The target is an ArnR1-like winged helix-turn-helix domain-containing protein from Ignisphaera aggregans. Its site is largely helical, with adjoining strands and loops, and the binder is a nanobody, numbered sequentially along its chain. All structures and binding effects described here come from computational prediction, not from experiments.

Target sequence: MNRKRNKLLIVMDILETLSRESIAPTRLAIHVNMPYDRLINILRELESKGLIKIVDGSHSRSVVLTDKGLKLLEELRRIKNILSEYGLL

Starting nanobody: QVQLVESGGGLVQAGGSLRLSCAASGSTFPIGYFGWYRQAPGKQRDFLAVISSKGYINYADSVKGRFTISRDNAKNTAYLQMNSLKVEDTAVYYCAATVGGAEAERYWGQGTQVTVSS

The predicted pose of the binder on its target:
């Protein structure tokens, strides 16, 4: 077992970051402390589910949070608060 | 093209409240996200809150429970209700908005000063 962080926590970290700003995938990889190739696979999965959008500009890519993505983040933060109240986090 | 005007800043004593407004004009498309940020002297601009056109919200942990973001889509205006203000909340408060949903394009207001005295 080589991972310290489960996929749920990774997805929350990505959605939280994108709720604060749109960001290039390379910078997002640094923020969430993840190799770029692994991050881009997760981003494509999230995009296929309509949670984020990868936007190709003339000079660079950026990643933006969709309304569906922000809705999911809101729900996840509510669940995290509930679990914390029960001492499960 | 899109212009954002913040208002409602000023001087307030610690423990007091202020309500900031951010009016958007000049857009032919609905405003997607409104966000509130602040910048204290010598510090980086900090995220405070974001609200989508459908009303989904995220807050920075530092202000959750004290600050409330809201919006009036008919007026293209966002609000930040700030309660239990502390001296540490002293900053220039900025509104930001995105146009056209999930586009990367973001517009900024010029800011409104909030000063909290002890």
């Amino acid at each position: 077992m080589n991972r310290k962080r489960n996929k749920l926590l990774i997805v929350m970290d990505i959605l939280e970051t994108l709720s604060r700003e749109s960001i290039a995938p390379t910078r997002l990889a640094i923020h969430v402390n993840m190799p770029y190739d692994r991050l881009i696979n997760i981003l494509r999965e999230l995009e296929s589910k309509g949670l984020i959008k990868i936007v190709d500009g003339s000079h660079s890519r950026s990643v933006v949070l969709t309304d569906k993505g922000l809705k999911l983040l809101e729900e996840l933060r509510r669940i995290k608060n509930i679990l914390s109240e029960y001492g499960l986090l | 093209q899109v212009q954002l005007v913040e208002s409602g800043g000023g001087l307030v004593q610690a423990g007091g409240s202020l309500r900031l407004s951010c009016a958007a004009s000049g857009s032919t498309f609905p405003i997607g996200y409104f966000g509130w940020y602040r910048q204290a002297p010598g510090k980086q601009r900090d995220f405070l809150a974001v609200i989508s056109s459908k009303g989904y919200i995220n807050y920075a942990d530092s202000v959750k429970g004290r600050f409330t973001i809201s919006r009036d889509n008919a007026k293209n205006t966002a609000y930040l209700q700030m309660n239990s203000l502390k001296v540490e909340d002293t900053a220039v408060y900025y509104c930001a908005a995105t146009v056209g949903g999930a586009e990367a394009e973001r517009y900024w207001g010029q800011g409104t000063q909030v000063t909290v005295s002890s």

In the starting model, the nanobody's Y33, in CDR1, hydrogen bonds to the target backbone at L65, T66 and D67. From CDR2, V50 rests on the target's S19 and L70, Y56 lies across L70, K71 and E74, and N58 hydrogen bonds to E16, S19 and R77. Framework residues Y37 and F47 meet the target's R20, while D61 forms a salt bridge with its R77. Each mutant is built on the baseline, the best design so far, and compared with it.

E103->D, in CDR3, probably makes no difference to binding. The glutamate only grazes the target's V64, and the shorter aspartate grazes V55 instead, while the binder's Y56 picks up a contact with D67. Neither acid has much hold on these hydrophobic strand residues, which may be why length matters so little. The baseline keeps E103.

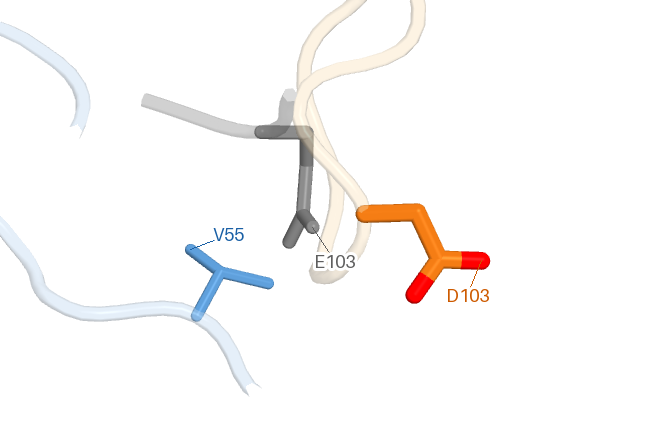
E103->D near the target's V55, with the old binder laid onto the new pose, the old side chain in gray, the new one in orange and target residues in blue. Throughout, dashed lines are the polar contacts of just the one model drawn; some don't hold up in repeat predictions, and the text doesn't count them.

On the matter of A102->M, also in CDR3, predicted binding improves. Alanine sits against the target's T66, whereas methionine reaches S19 and L65. A long, flexible, nonpolar side chain suits a leucine neighbour, and it plausibly fills space that a methyl group cannot. This mutant becomes the baseline.

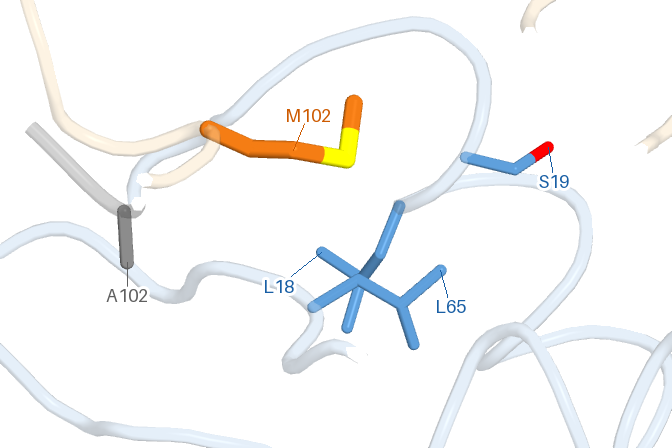
A102->M with the target's L18, S19 and L65, the old binder laid onto the new pose.

The thing to know about R106->Y is that it greatly weakens the predicted interaction with the target. This CDR3 arginine hydrogen bonds to the backbone of the target's R20. With tyrosine, the model finds no dependable placement for the binder, so there are no new contacts to interpret. Presumably a rigid ring cannot reproduce the reach and hydrogen bond donors of arginine. R106 stays.

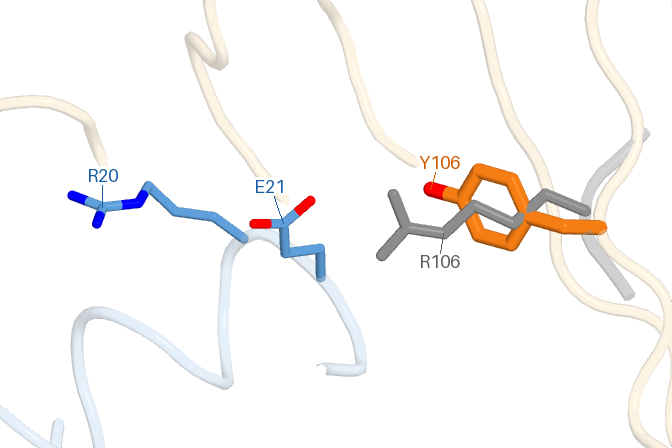
R106->Y laid onto the earlier design's pose, beside the target's R20 and E21.

If S52->N were made, binding would probably be severely compromised. The serine, in CDR2, only brushes the target's D67 and L70, yet the asparagine mutant has no reliable docking position. So light a contact hardly explains the loss, though the spot may simply lack room for a larger side chain. Serine is retained.

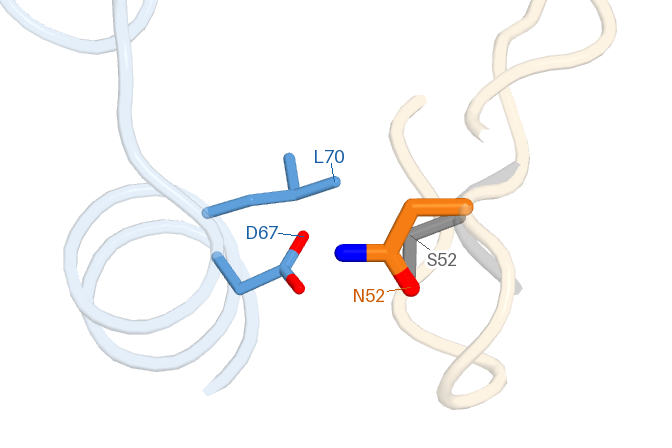
S52->N laid onto the earlier design's pose, near the target's D67 and L70.

The binder bearing Y33->E is predicted to engage the target far less tightly than the baseline does. In the current baseline, this CDR1 tyrosine makes only glancing contact with the target's L65, T66, D67 and L70. With glutamate, the arrangement of the complex becomes uncertain. A likely reason is that a carboxylate would be repelled by D67 and could not donate hydrogen bonds to nearby backbone carbonyls. The mutation is dropped.

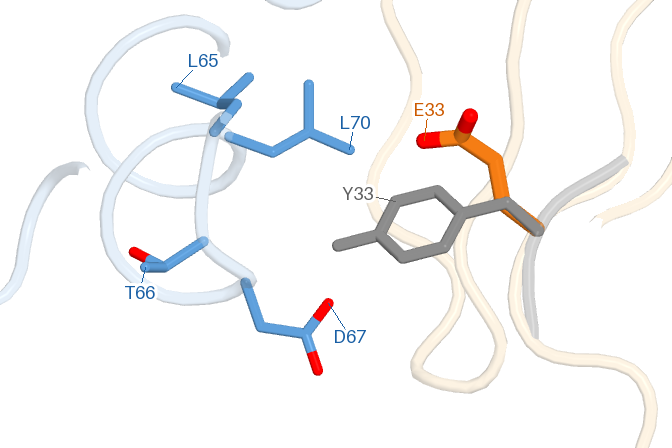
Y33->E laid onto the earlier design's pose, with the target's L65, T66, D67 and L70.

In the Y33->R mutant, the modelled association with the target is stronger than in the baseline. Where tyrosine skims the surface, arginine hydrogen bonds to the backbone of the target's L65 and T66 and forms a salt bridge with D67. The binder's R106 also settles against E21. Taken with the glutamate result, this suggests a patch that prefers positive charge and hydrogen bond donors. R33 joins M102 in the baseline.

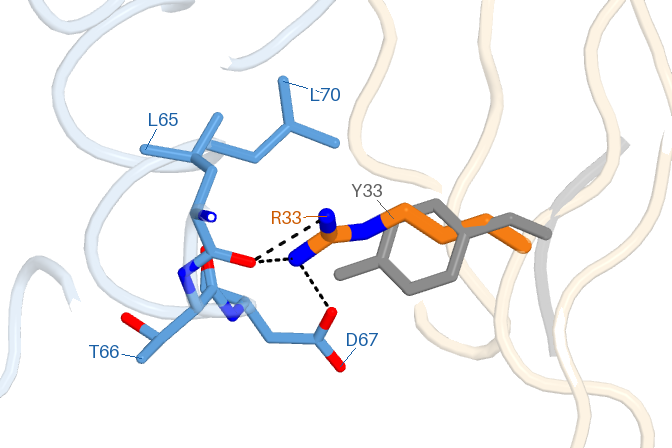
Y33->R with the target's L65, T66, D67 and L70.

A104->G, in CDR3, probably impairs binding severely. Alanine lightly touches the target's S22, S62 and V64; glycine holds no lasting contact, and the binder shifts on the target. Removing the methyl group also frees the backbone, so the cost may come from a looser loop as well as lost contact. Alanine stays.

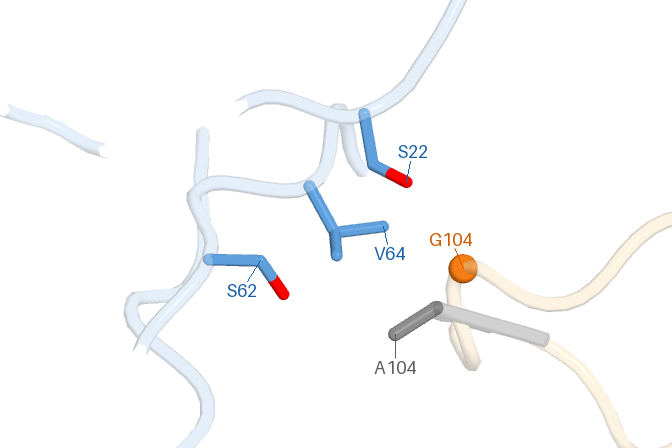
A104->G with the target's S22, S62 and V64.

As for S52->F, predicted binding suffers badly. Serine's slight contact with the target's D67 and L70 gives way to a complex the model cannot place with any certainty. A phenyl ring might seem a good partner for leucine, but a polar and a nonpolar replacement have now both fared poorly, which points toward size as the limit. The baseline is unchanged.

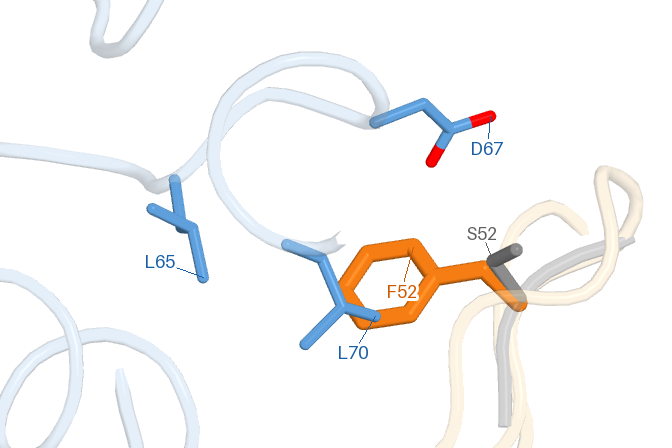
S52->F laid onto the earlier design's pose, with the target's L65, D67 and L70.

What matters about K54->D, in CDR2, is that it is expected to weaken the interaction greatly. Lysine sits at the edge of contact with the target's D67, and aspartate puts a negative charge close to that same acid. The binder's V50 gains packing on L70, but R33 loses its hydrogen bond to the T66 backbone. Repulsion is the natural reading, and it may unsettle the arginine's contacts too. K54 is kept.

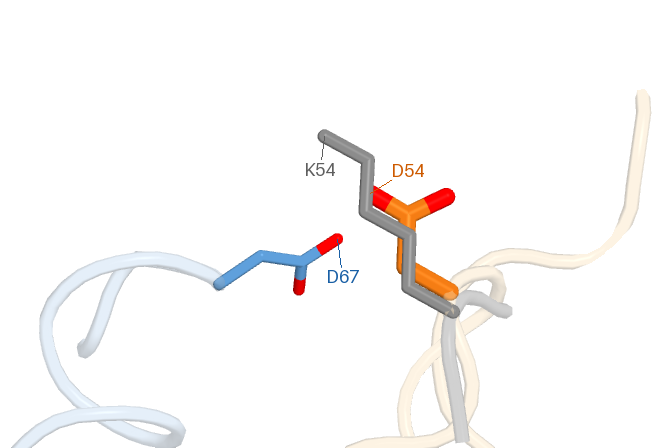
K54->D beside the target's D67.

If G100->P were made, binding would probably be improved. Neither residue at this CDR3 position stays in contact with the target, but further along the loop the backbone of E103 gains a hydrogen bond to the target's S22. Proline restricts the backbone far more than glycine does, so I suspect it holds the loop in a shape that suits the site. P100 is carried forward with R33 and M102.

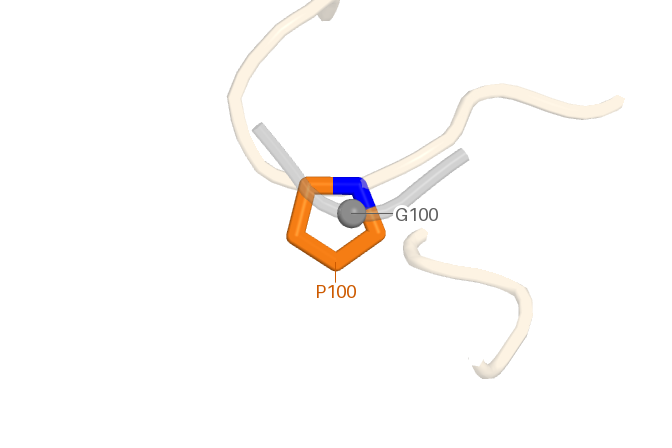
G100->P, with no target residue close enough to be drawn.

The binder bearing Y56->R is expected to hold the target much less tightly than the baseline does. This CDR2 tyrosine lies against the target's L70 and K71, and the arginine mutant yields no trustworthy model of the complex. Leucine and the aliphatic stem of lysine make a good seat for a ring, which arginine probably fills poorly while bringing positive charge toward K71. Tyrosine remains.

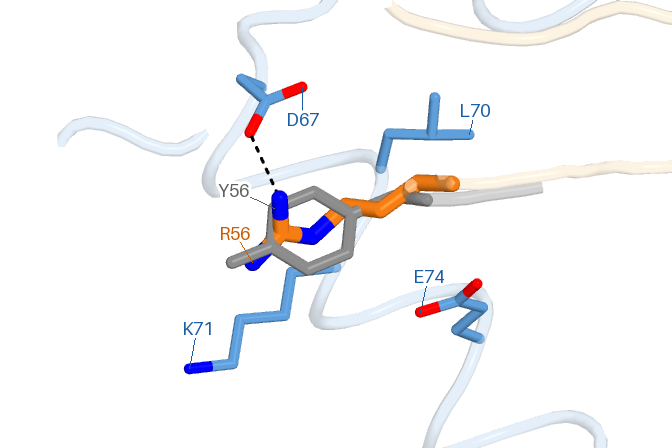
Y56->R with the target's D67, L70, K71 and E74.

In the A104->G mutant, now built on the baseline containing P100, the computed association is weaker than in that baseline. Alanine brushes the target's S22, V55, S62 and V64. Glycine stays near all but V55, and the hydrogen bond from the binder's E103 backbone to S22 disappears. The penalty is milder than before, perhaps because proline steadies the loop, but both results fit a need for limited flexibility here. A104 is retained.

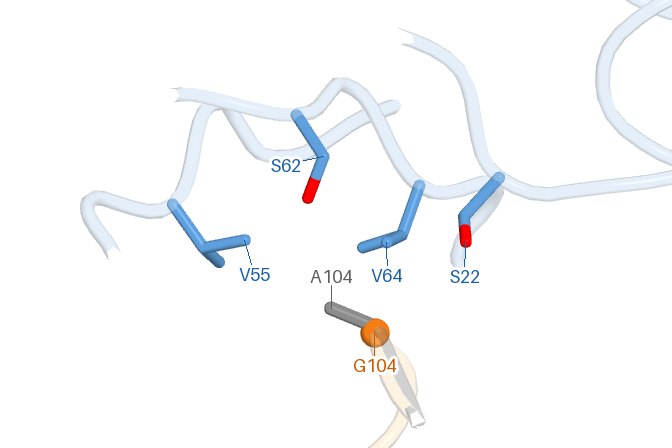
A104->G with the target's S22, V55, S62 and V64.

N58->Y, in CDR2, probably does severe harm to binding. Asparagine hydrogen bonds to the target's E16, S19 and R77 and rests on L73. Tyrosine still bonds to E16 and R77 and lies against both as well as L73, but the bond to S19 is gone. The added packing apparently cannot replace a compact amide that both donates and accepts hydrogen bonds. The baseline keeps N58.

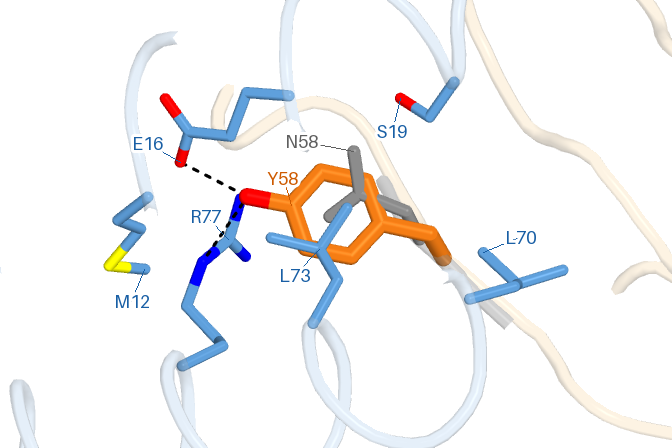
N58->Y with the target's M12, E16, S19, L70, L73 and R77.

When it comes to Y56->Q, predicted binding suffers greatly. Glutamine sits against the target's L70 and K71 just as tyrosine does, so the contact partners alone do not explain the result. As with arginine, the likely shortcoming is that a flexible, polar side chain lacks the broad, flat face of a ring. The mutation is discarded.

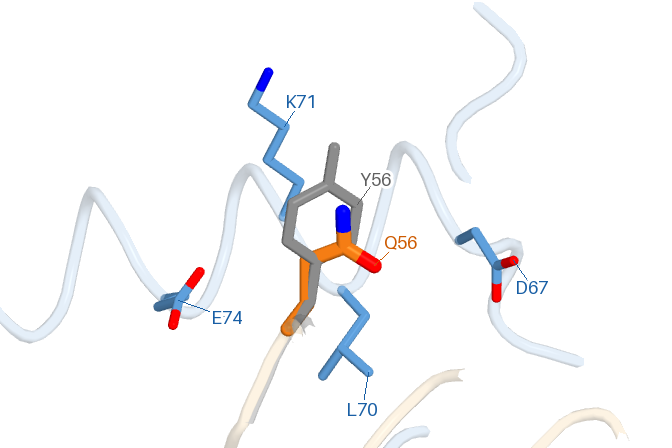
Y56->Q with the target's D67, L70, K71 and E74.

The thing to know about I57->Q is that it leaves the predicted interaction essentially alone. This CDR2 residue hydrogen bonds to the target's E74 through its own backbone, and glutamine preserves that bond. A main-chain contact can survive a change of side chain, which probably accounts for the tolerance. With nothing gained, I57 stays.

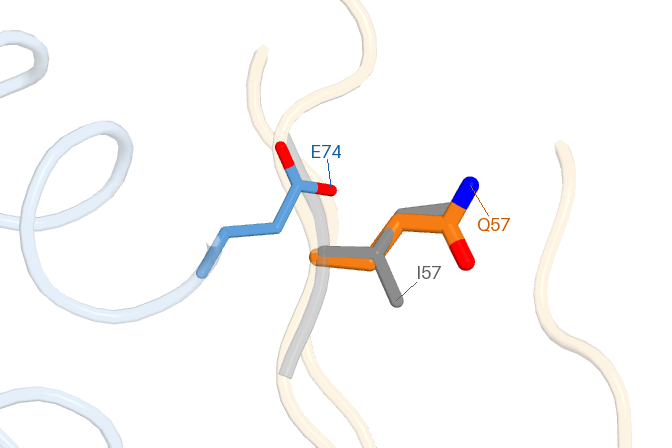
I57->Q beside the target's E74.

If N58->H were made, binding would probably be badly compromised. Histidine keeps asparagine's hydrogen bond to the target's E16 but loses those to S19 and R77. It rests against all of these and L73, and the binder's V50 gains contact with L70. Like tyrosine, it trades hydrogen bonding for packing and gives up the S19 bond, suggesting that the amide's precise geometry counts. Asparagine is kept.

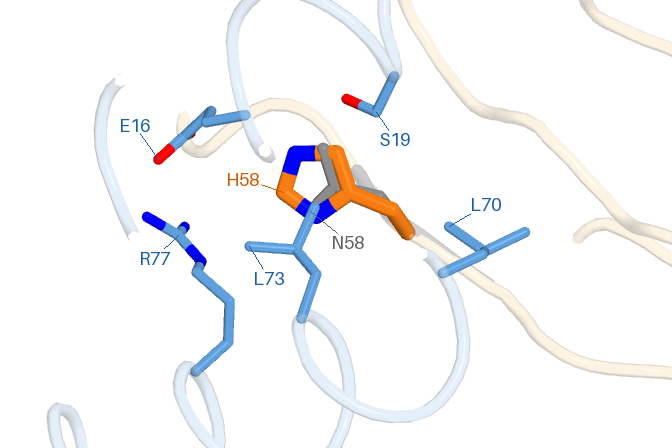
N58->H with the target's E16, S19, L70, L73 and R77.

The binder bearing Y56->F is predicted to engage the target about as tightly as the baseline does. Phenylalanine preserves tyrosine's packing on the target's L70 and K71 and also meets D67. Set beside the arginine and glutamine mutants, this implies that the ring does the work and the hydroxyl is dispensable. The baseline keeps Y56.

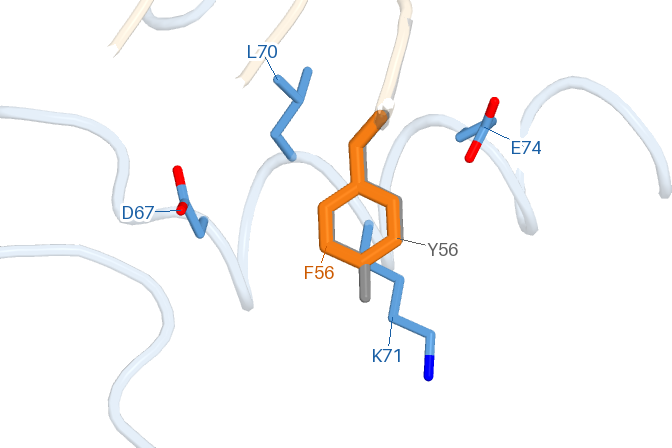
Y56->F with the target's D67, L70, K71 and E74.

The best design overall carries Y33->R, G100->P and A102->M. It is predicted to bind far better than the starting nanobody, and its interface is modelled with confidence.

Final nanobody: QVQLVESGGGLVQAGGSLRLSCAASGSTFPIGRFGWYRQAPGKQRDFLAVISSKGYINYADSVKGRFTISRDNAKNTAYLQMNSLKVEDTAVYYCAATVPGMEAERYWGQGTQVTVSS

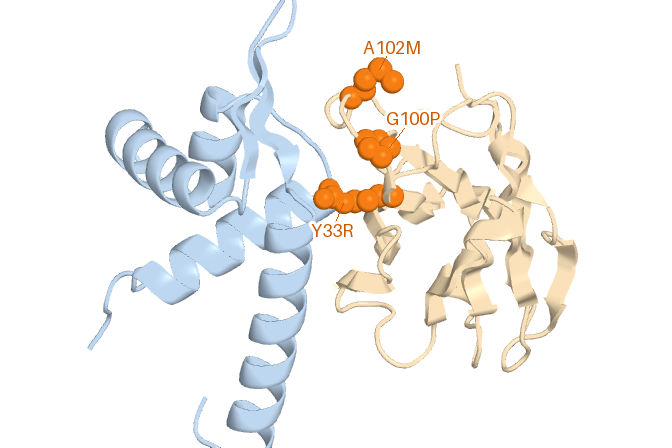
The whole final complex, with the target in pale blue, the binder in pale orange and the side chains that differ from the start as orange spheres.

For this target, the predictions favor arginine at binder position 33, pairing with the target's D67 and bonding to the L65 and T66 backbone. They favor an aromatic ring at 56 over L70 and K71, asparagine at 58 among E16, S19 and R77, and arginine at 106 reaching the R20 backbone. Position 57 contributes through its backbone and tolerates glutamine. The framework's Y37, F47 and D61 keep their contacts with the target's R20 and R77, although none is tested by mutation.

In CDR3, the predictions favor proline at 100 and alanine at 104, probably to restrain the loop and support its backbone bond to the target's S22. Methionine does better than alanine at 102, though it is not among the final model's main contacts. What to avoid, on the same computed evidence, is an acid at 33 or 54 near the target's D67, a larger side chain at 52, a flexible polar one at 56, a ring at 58 or 106, and glycine at 104.